This site on ribosomal-protein-serine acetyltransferase from Agreia poses a problem of mixed chemistry: small alanines and hydroxyl-bearing side chains lie among aromatic rings and charged groups. A binder must cover the nonpolar surface without leaving buried polar atoms short of partners.

The target sequence is: MTFRIDSSFLPVDLGGGASLVLRDLDTVDEMLALTERNLGRLRKWEHWAHAEQTREALAAYTTWLVSQYSLGYAVPAAIRLDDQLVGAVTARTDSYSLVTELGFWIDGAFEGRGLVGRASAALVHRLQNAGAPRIEIKTSVQNDRSRRVAERLGFVHEGTLRSALQVGDTRHDLAVYSWVPLTDQ

The starting design, a 63-residue minibinder with three helices, is: SELSKEQKEELFEELEALLEEMKEARENGEFSQSDFVEKFSAILEKFGLSEEEVAKLFKRYMW

Structure prediction before any mutation:
């Protein structure tokens, strides 16, 4: 059995002036600026935010993401609201296990509006319709906002992996949430 | 194997050039998925990188 992402996953209209758009060359500079002004908040949860952020590295990463989208193994989306980028939602599929991990973050100024939830739901619905065998959200047990996103998507909390997440110089316990298709019939 | 600073810079320049090419192809209606996968793989091979090594390189930037 194969499960593959295709070009129909993006762009997505989320309504209310919001959309998901493919990260590409045109998004690099705006995404860099967005990341830089949110770095302090991102460093609380994201180990990658502790590395130096340069345009060159972000452009190279974006190329890798777009190549993975072309191969059917990633959906590298930015969240757009009223013609500005306000966050990111990325699905990554392991080519061997076909398990998809969902990751997301949003500009602090746009938290609490349900944007991440709507963006994540749109990608999850597309992954489900495409036959994804398992979708995961993994986040620090302390990250209540991300855990609430997983719960509102109807994902099952499968457990906690002790000390499984590196964030800067610290370790966090990792909450694992998943969705799997129904197996009856 | 680890890349030198100079090799990383060269790699990043080639990847950005490919991204520019991919965007132009999409805008012109000429995008070929297999063509760009082949070009991406050729860049990795030129620098001696496996898929696992590329994933490790970009884990610090994954978001």

All structures and binding effects described here are predicted by computation, not measured. Every substitution is made in the binder.

## Mutant 1

What follows from changing leucine 15 to isoleucine, arginine 26 to lysine and phenylalanine 58 to valine?

The mutant ranks worse than the start, which is kept. Originally, Leu15 in helix 1 rests on target Ala60 and Thr63, Phe58 in helix 3 meets target Ala60, Tyr61 and Trp64, and binder Arg26 has no steady partner. The mutant cannot be placed reliably, so disturbed packing is only a possible cause.

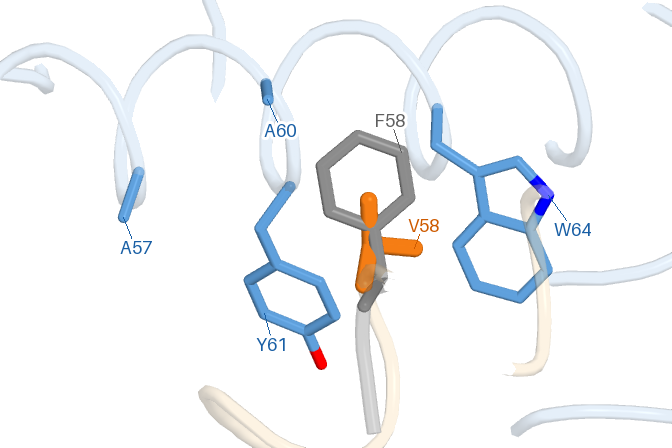
Phenylalanine 58 to valine near target Ala60, Tyr61 and Trp64, with the old side chain gray, the new one orange and target residues blue. Throughout, dashed lines are the polar contacts of just the one model drawn; the text goes by what most predictions agree on, which may be fewer bonds.

## Mutant 2

How does the design respond to phenylalanine 12 to asparagine, lysine 23 to asparagine and tryptophan 63 to methionine?

The set is predicted to weaken binding greatly and is dropped. In helix 1, Phe12 normally covers target Ala57 and Ala60, and Lys23 forms a salt bridge with target Asp26; the binder's terminal Trp63 makes only glancing contact. Asparagine offers neither ring nor charge, which may matter, but the new arrangement is uncertain.

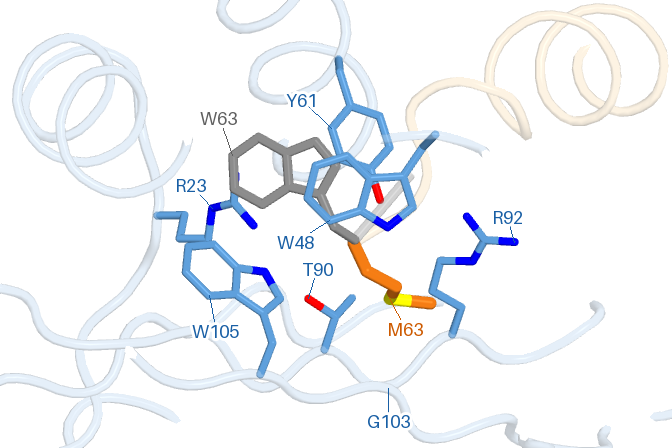
Tryptophan 63 to methionine near target Arg23, Trp48 and Tyr61.

## Mutant 3

Does reversing a charge in helix 3, arginine 60 to glutamate, matter?

The mutant ranks about the same and is not adopted. Both side chains graze target Trp48, and glutamate also brushes target Ala51, suggesting little dependence on charge here. Elsewhere, binder Gln33 stops packing against target Ser70.

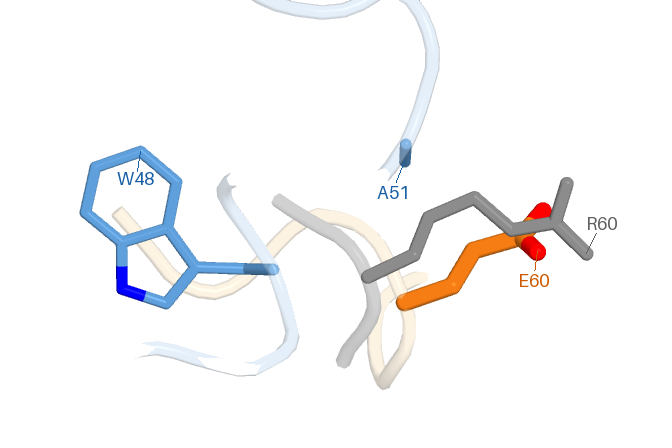
Arginine 60 to glutamate beside target Trp48 and Ala51.

## Mutant 4

What about arginine 60 to histidine with tryptophan 63 to serine?

The pair is computed to be roughly neutral, so the start stays. Light contacts give way to closer ones: binder His60 lies against target Ala51, while binder Ser63 meets target Trp48 and hydrogen-bonds through its backbone to target Tyr61. Added contacts evidently need not improve a design.

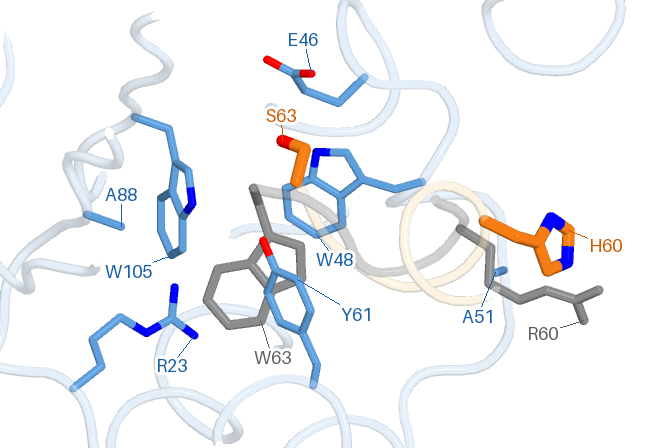
Tryptophan 63 to serine and arginine 60 to histidine near target Trp48, Ala51 and Tyr61.

## Mutant 5

How do leucine 19 to glutamine, phenylalanine 58 to glycine and tyrosine 61 to phenylalanine fare together?

They roughly match the start in silico and are not kept. In helix 1, Gln19 trades leucine's broad packing, including target Thr62, Thr63 and Val66, for a hydrogen bond to the backbone of target Leu25, which it still touches. Binder Gly58 and Phe61 hardly reach the target.

The binder also shifts, moving its Phe12 onto target Arg55 and Ala59 and breaking the salt bridge from its Glu16 to that arginine. New contacts may offset the losses.

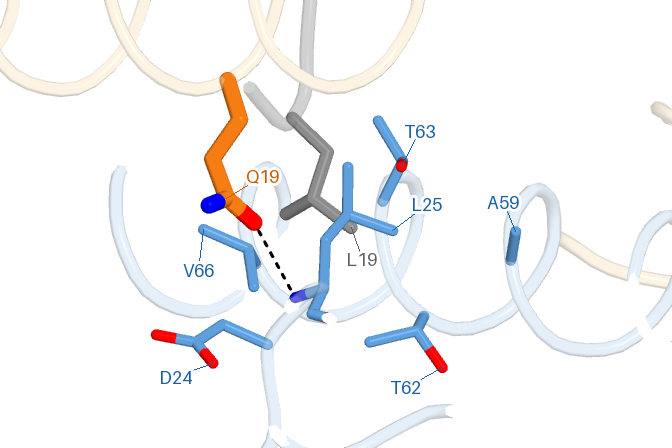
Leucine 19 to glutamine among target Leu25, Thr62, Thr63 and Val66.

## Mutant 6

What does a large ring in helix 1, glutamate 20 to tryptophan, do?

Predicted binding is essentially unchanged, and the start remains. Either side chain leans on target Leu25, so the added bulk finds no new partner.

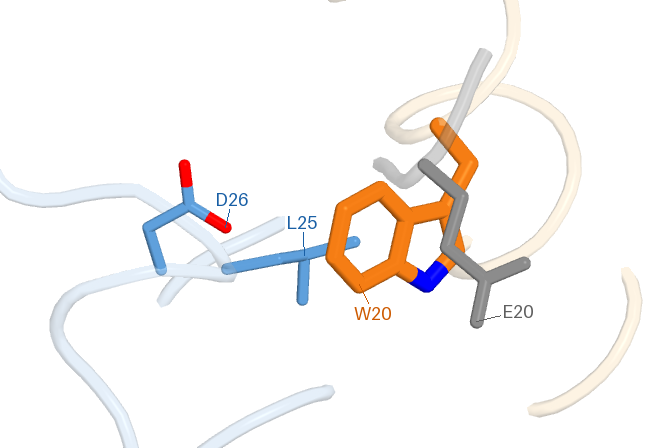
Glutamate 20 to tryptophan beside target Leu25 and Asp26.

## Mutant 7

Where does arginine 26 to lysine plus tyrosine 61 to methionine rank?

It ranks better and becomes the best design so far. Binder Lys26, like the arginine, has no lasting contact, and Met61 in helix 3 sits on target Ala57 as the tyrosine does. These contacts do not explain the gain.

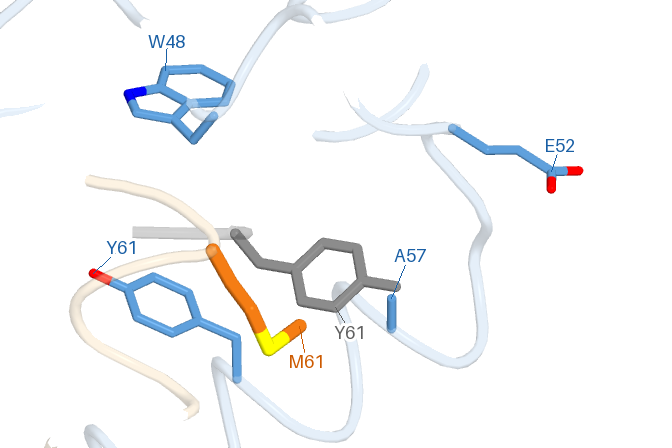
Tyrosine 61 to methionine near target Trp48, Ala57 and Tyr61.

## Mutant 8

What is the effect of leucine 19 to lysine with phenylalanine 36 to leucine?

The pair is computed to be highly unfavorable and is discarded. Beforehand, binder Leu19 touches target Leu25 and Thr62, and Phe36 in helix 2 spans target Thr63, Val66 and Ser67. No dependable arrangement emerges afterward. Burying a charge, removing the ring or both could be responsible.

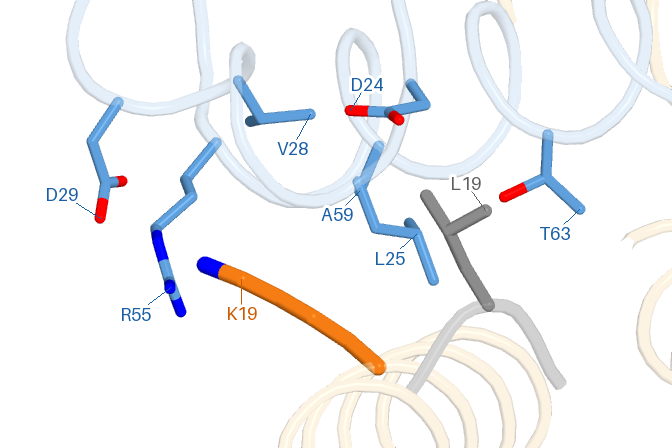
Leucine 19 to lysine near target Asp24, Leu25 and Thr63.

## Mutant 9

What happens on removing a side chain from the terminal loop, methionine 62 to glycine?

This is predicted to strengthen binding and is carried forward. Methionine's packing against target Leu58 and Tyr61 disappears, while backbone hydrogen bonds to target Tyr61 and Arg92 persist. Glycine's small size and flexibility may let the tail settle with less strain.

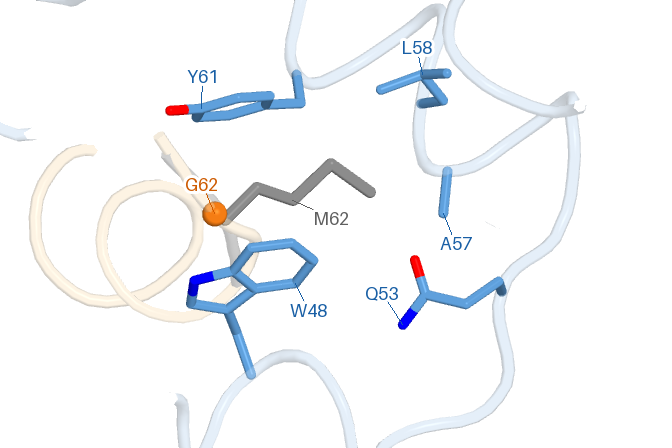
Methionine 62 to glycine near target Leu58 and Tyr61.

## Mutant 10

How does a mutant combining glutamate 20 to lysine, valine 37 to leucine and methionine 61 to tyrosine compare?

It outperforms the best design so far in silico and replaces it. In helix 2, Leu37 reaches target Ser67, Ser70 and Leu71, whereas valine reaches only the last. Binder Lys20 keeps the contact with target Leu25, and the restored tyrosine keeps those with target Ala57 and Tyr61. Leucine's longer reach is a plausible contributor, but its effect is not isolated.

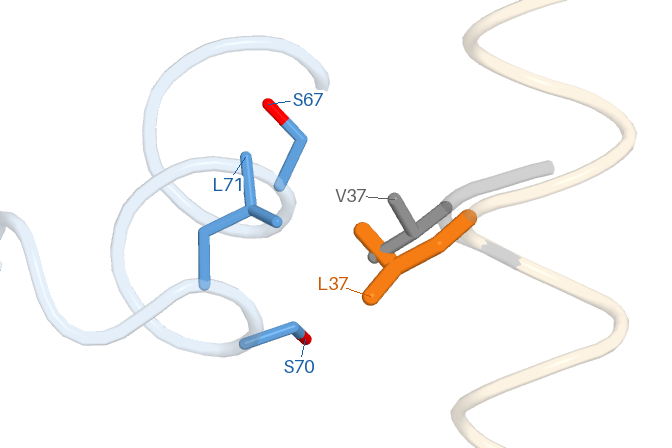
Valine 37 to leucine beside target Ser67, Ser70 and Leu71.

## Mutant 11

Do tyrosine 61 to methionine and tryptophan 63 to phenylalanine alter the ranking?

The mutant ranks about level and is set aside. Binder Met61 retains the tyrosine's partners. Like tryptophan, binder Phe63 lies on the target's strands at Thr90, Arg92 and Glu101 through Gly103, though a backbone hydrogen bond to target Arg23 is lost. Binder Lys59 gains contact with target Trp64. The smaller ring appears sufficient here.

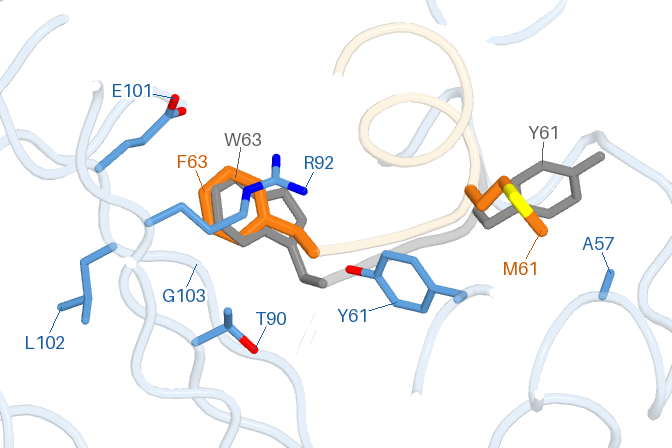
Tryptophan 63 to phenylalanine and tyrosine 61 to methionine near target Ala57, Tyr61, Thr90 and Arg92.

## Mutant 12

What comes of glutamate 16 to glutamine, lysine 26 to glutamate and leucine 37 to threonine?

The mutant ranks far worse and is dropped. Its placement is unreliable, but glutamine cannot reproduce the salt bridge from binder Glu16 to target Arg55, and threonine offers less nonpolar surface to target Leu71. Either may contribute, as may the charge reversal at binder position 26, despite its lack of a steady partner.

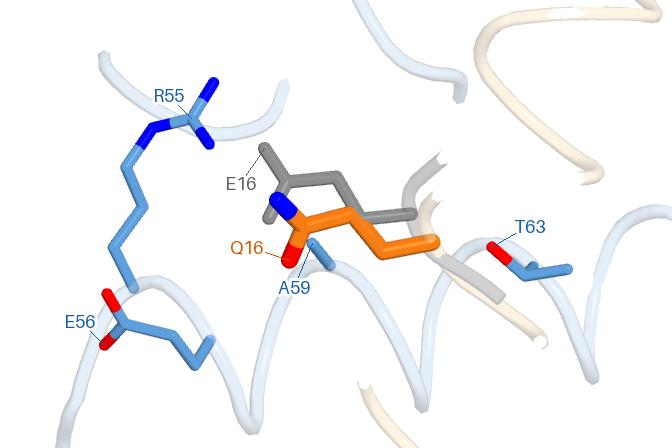
Glutamate 16 to glutamine near target Arg55 and Ala59.

## Mutant 13

How does tryptophan 63 to asparagine fare alone?

It is computed to be about neutral, and tryptophan stays. Binder Asn63 leaves the strands, hydrogen-bonds to target Arg23 and Thr35, and nestles against target Trp48, Leu58 and Tyr61. The backbone of binder Gly62 switches from target Tyr61 and Arg92 to target Trp48. The tail seems to have an alternative, comparable resting place.

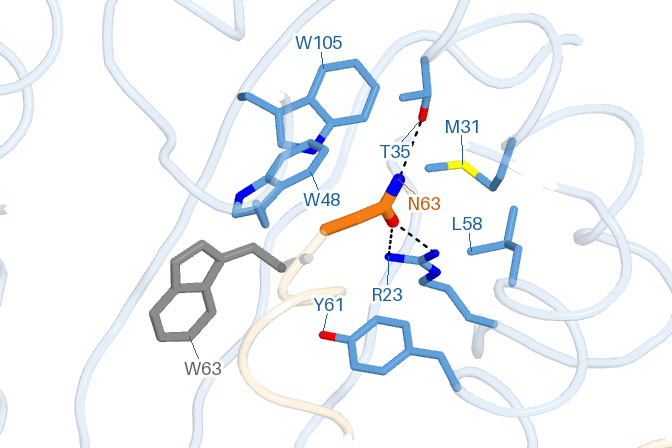
Tryptophan 63 to asparagine near target Arg23, Thr35 and Trp48.

## Mutant 14

What results from lysine 23 to threonine with alanine 55 to aspartate?

The pair is predicted to weaken binding and is not kept. Binder Thr23 still touches target Leu25 but loses the salt bridge to target Asp26. In helix 3, Asp55 presses on target Trp64, which alanine only grazes, and forms a salt bridge with target Arg92. That arginine loses its hydrogen bond to binder Gly62. Either substitution could carry the cost.

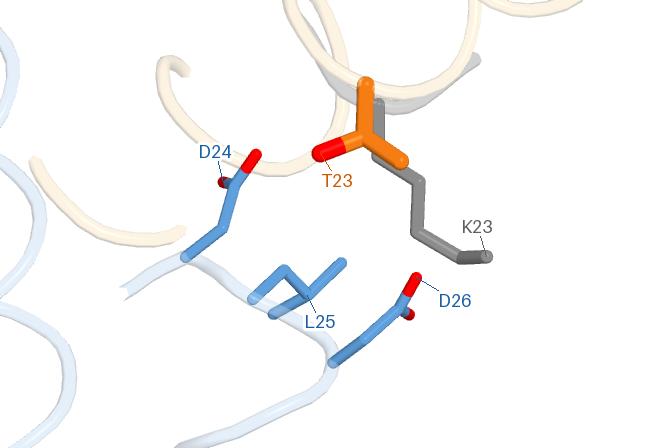
Lysine 23 to threonine beside target Leu25 and Asp26.

## Mutant 15

And if alanine 55 to aspartate accompanies tryptophan 63 to asparagine?

This mutant underperforms in silico and is discarded. The tail rearranges as it does with asparagine alone, while binder Asp55 merely brushes target Trp64. Since asparagine alone is about neutral, aspartate is the likely liability, perhaps because its charge is poorly accommodated near that ring.

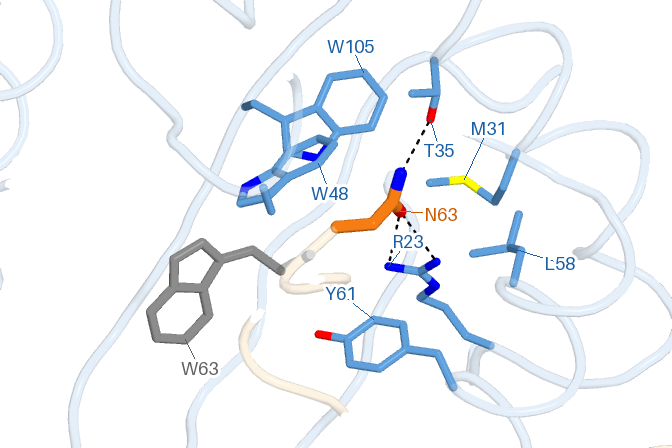
Tryptophan 63 to asparagine among target Arg23, Thr35, Leu58 and Tyr61.

## Mutant 16

What do lysine 23 to threonine, phenylalanine 40 to tyrosine and tyrosine 61 to phenylalanine do together?

They leave predicted binding about the same and are not adopted. The salt bridge to target Asp26 goes again. In helix 2, Tyr40 keeps target Ser67 but loses target Trp64, and binder Leu37 leaves that serine. Binder Phe61 preserves the tyrosine's contacts. The lost bridge thus seems dispensable here, casting further suspicion on aspartate in mutant 14.

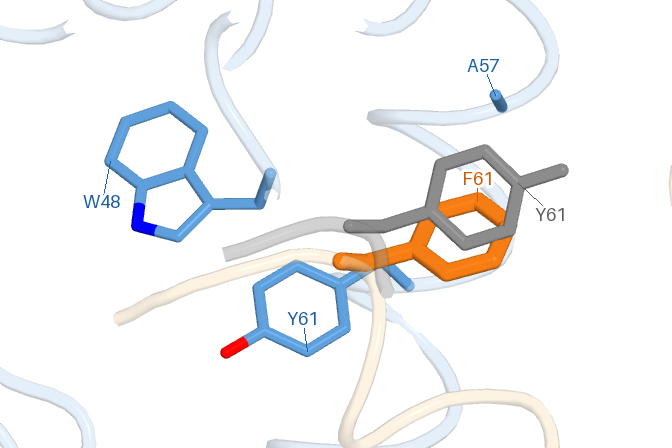
Tyrosine 61 to phenylalanine near target Ala57 and Tyr61.

## What the target wants

Mutant 10 is the overall best and ranks far better than the start, from which it differs by Lys20, Lys26, Leu37 and Gly62.

Its sequence is: SELSKEQKEELFEELEALLKEMKEAKENGEFSQSDFLEKFSAILEKFGLSEEEVAKLFKRYGW

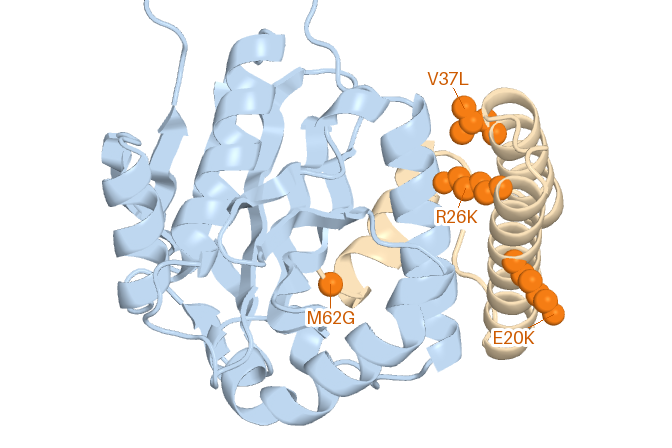
The final complex, with the target pale blue, the binder pale orange and side chains that differ from the start as orange spheres.

The predictions favor nonpolar coverage of the target helix from Ala57 to Leu71. The binder supplies rings at positions 12, 36, 40 and 58 and leucines at 15, 19 and 37, although none is tested alone. Binder Glu16 and Lys23 add opposite charges to target Arg55 and Asp26, respectively, yet each bridge is absent in a mutant that holds its rank.

Toward the binder's end, the predictions favor glycine over methionine at 62, accept tyrosine, phenylalanine or methionine at 61, and allow an aromatic or small polar residue at 63. Positions 20 and 60 also appear tolerant. They disfavor aspartate at 55, and the steepest predicted losses come from combinations that put polar or charged side chains at 12, 19 or 37, although glutamine at 19 is tolerated in a mutant where the binder shifts.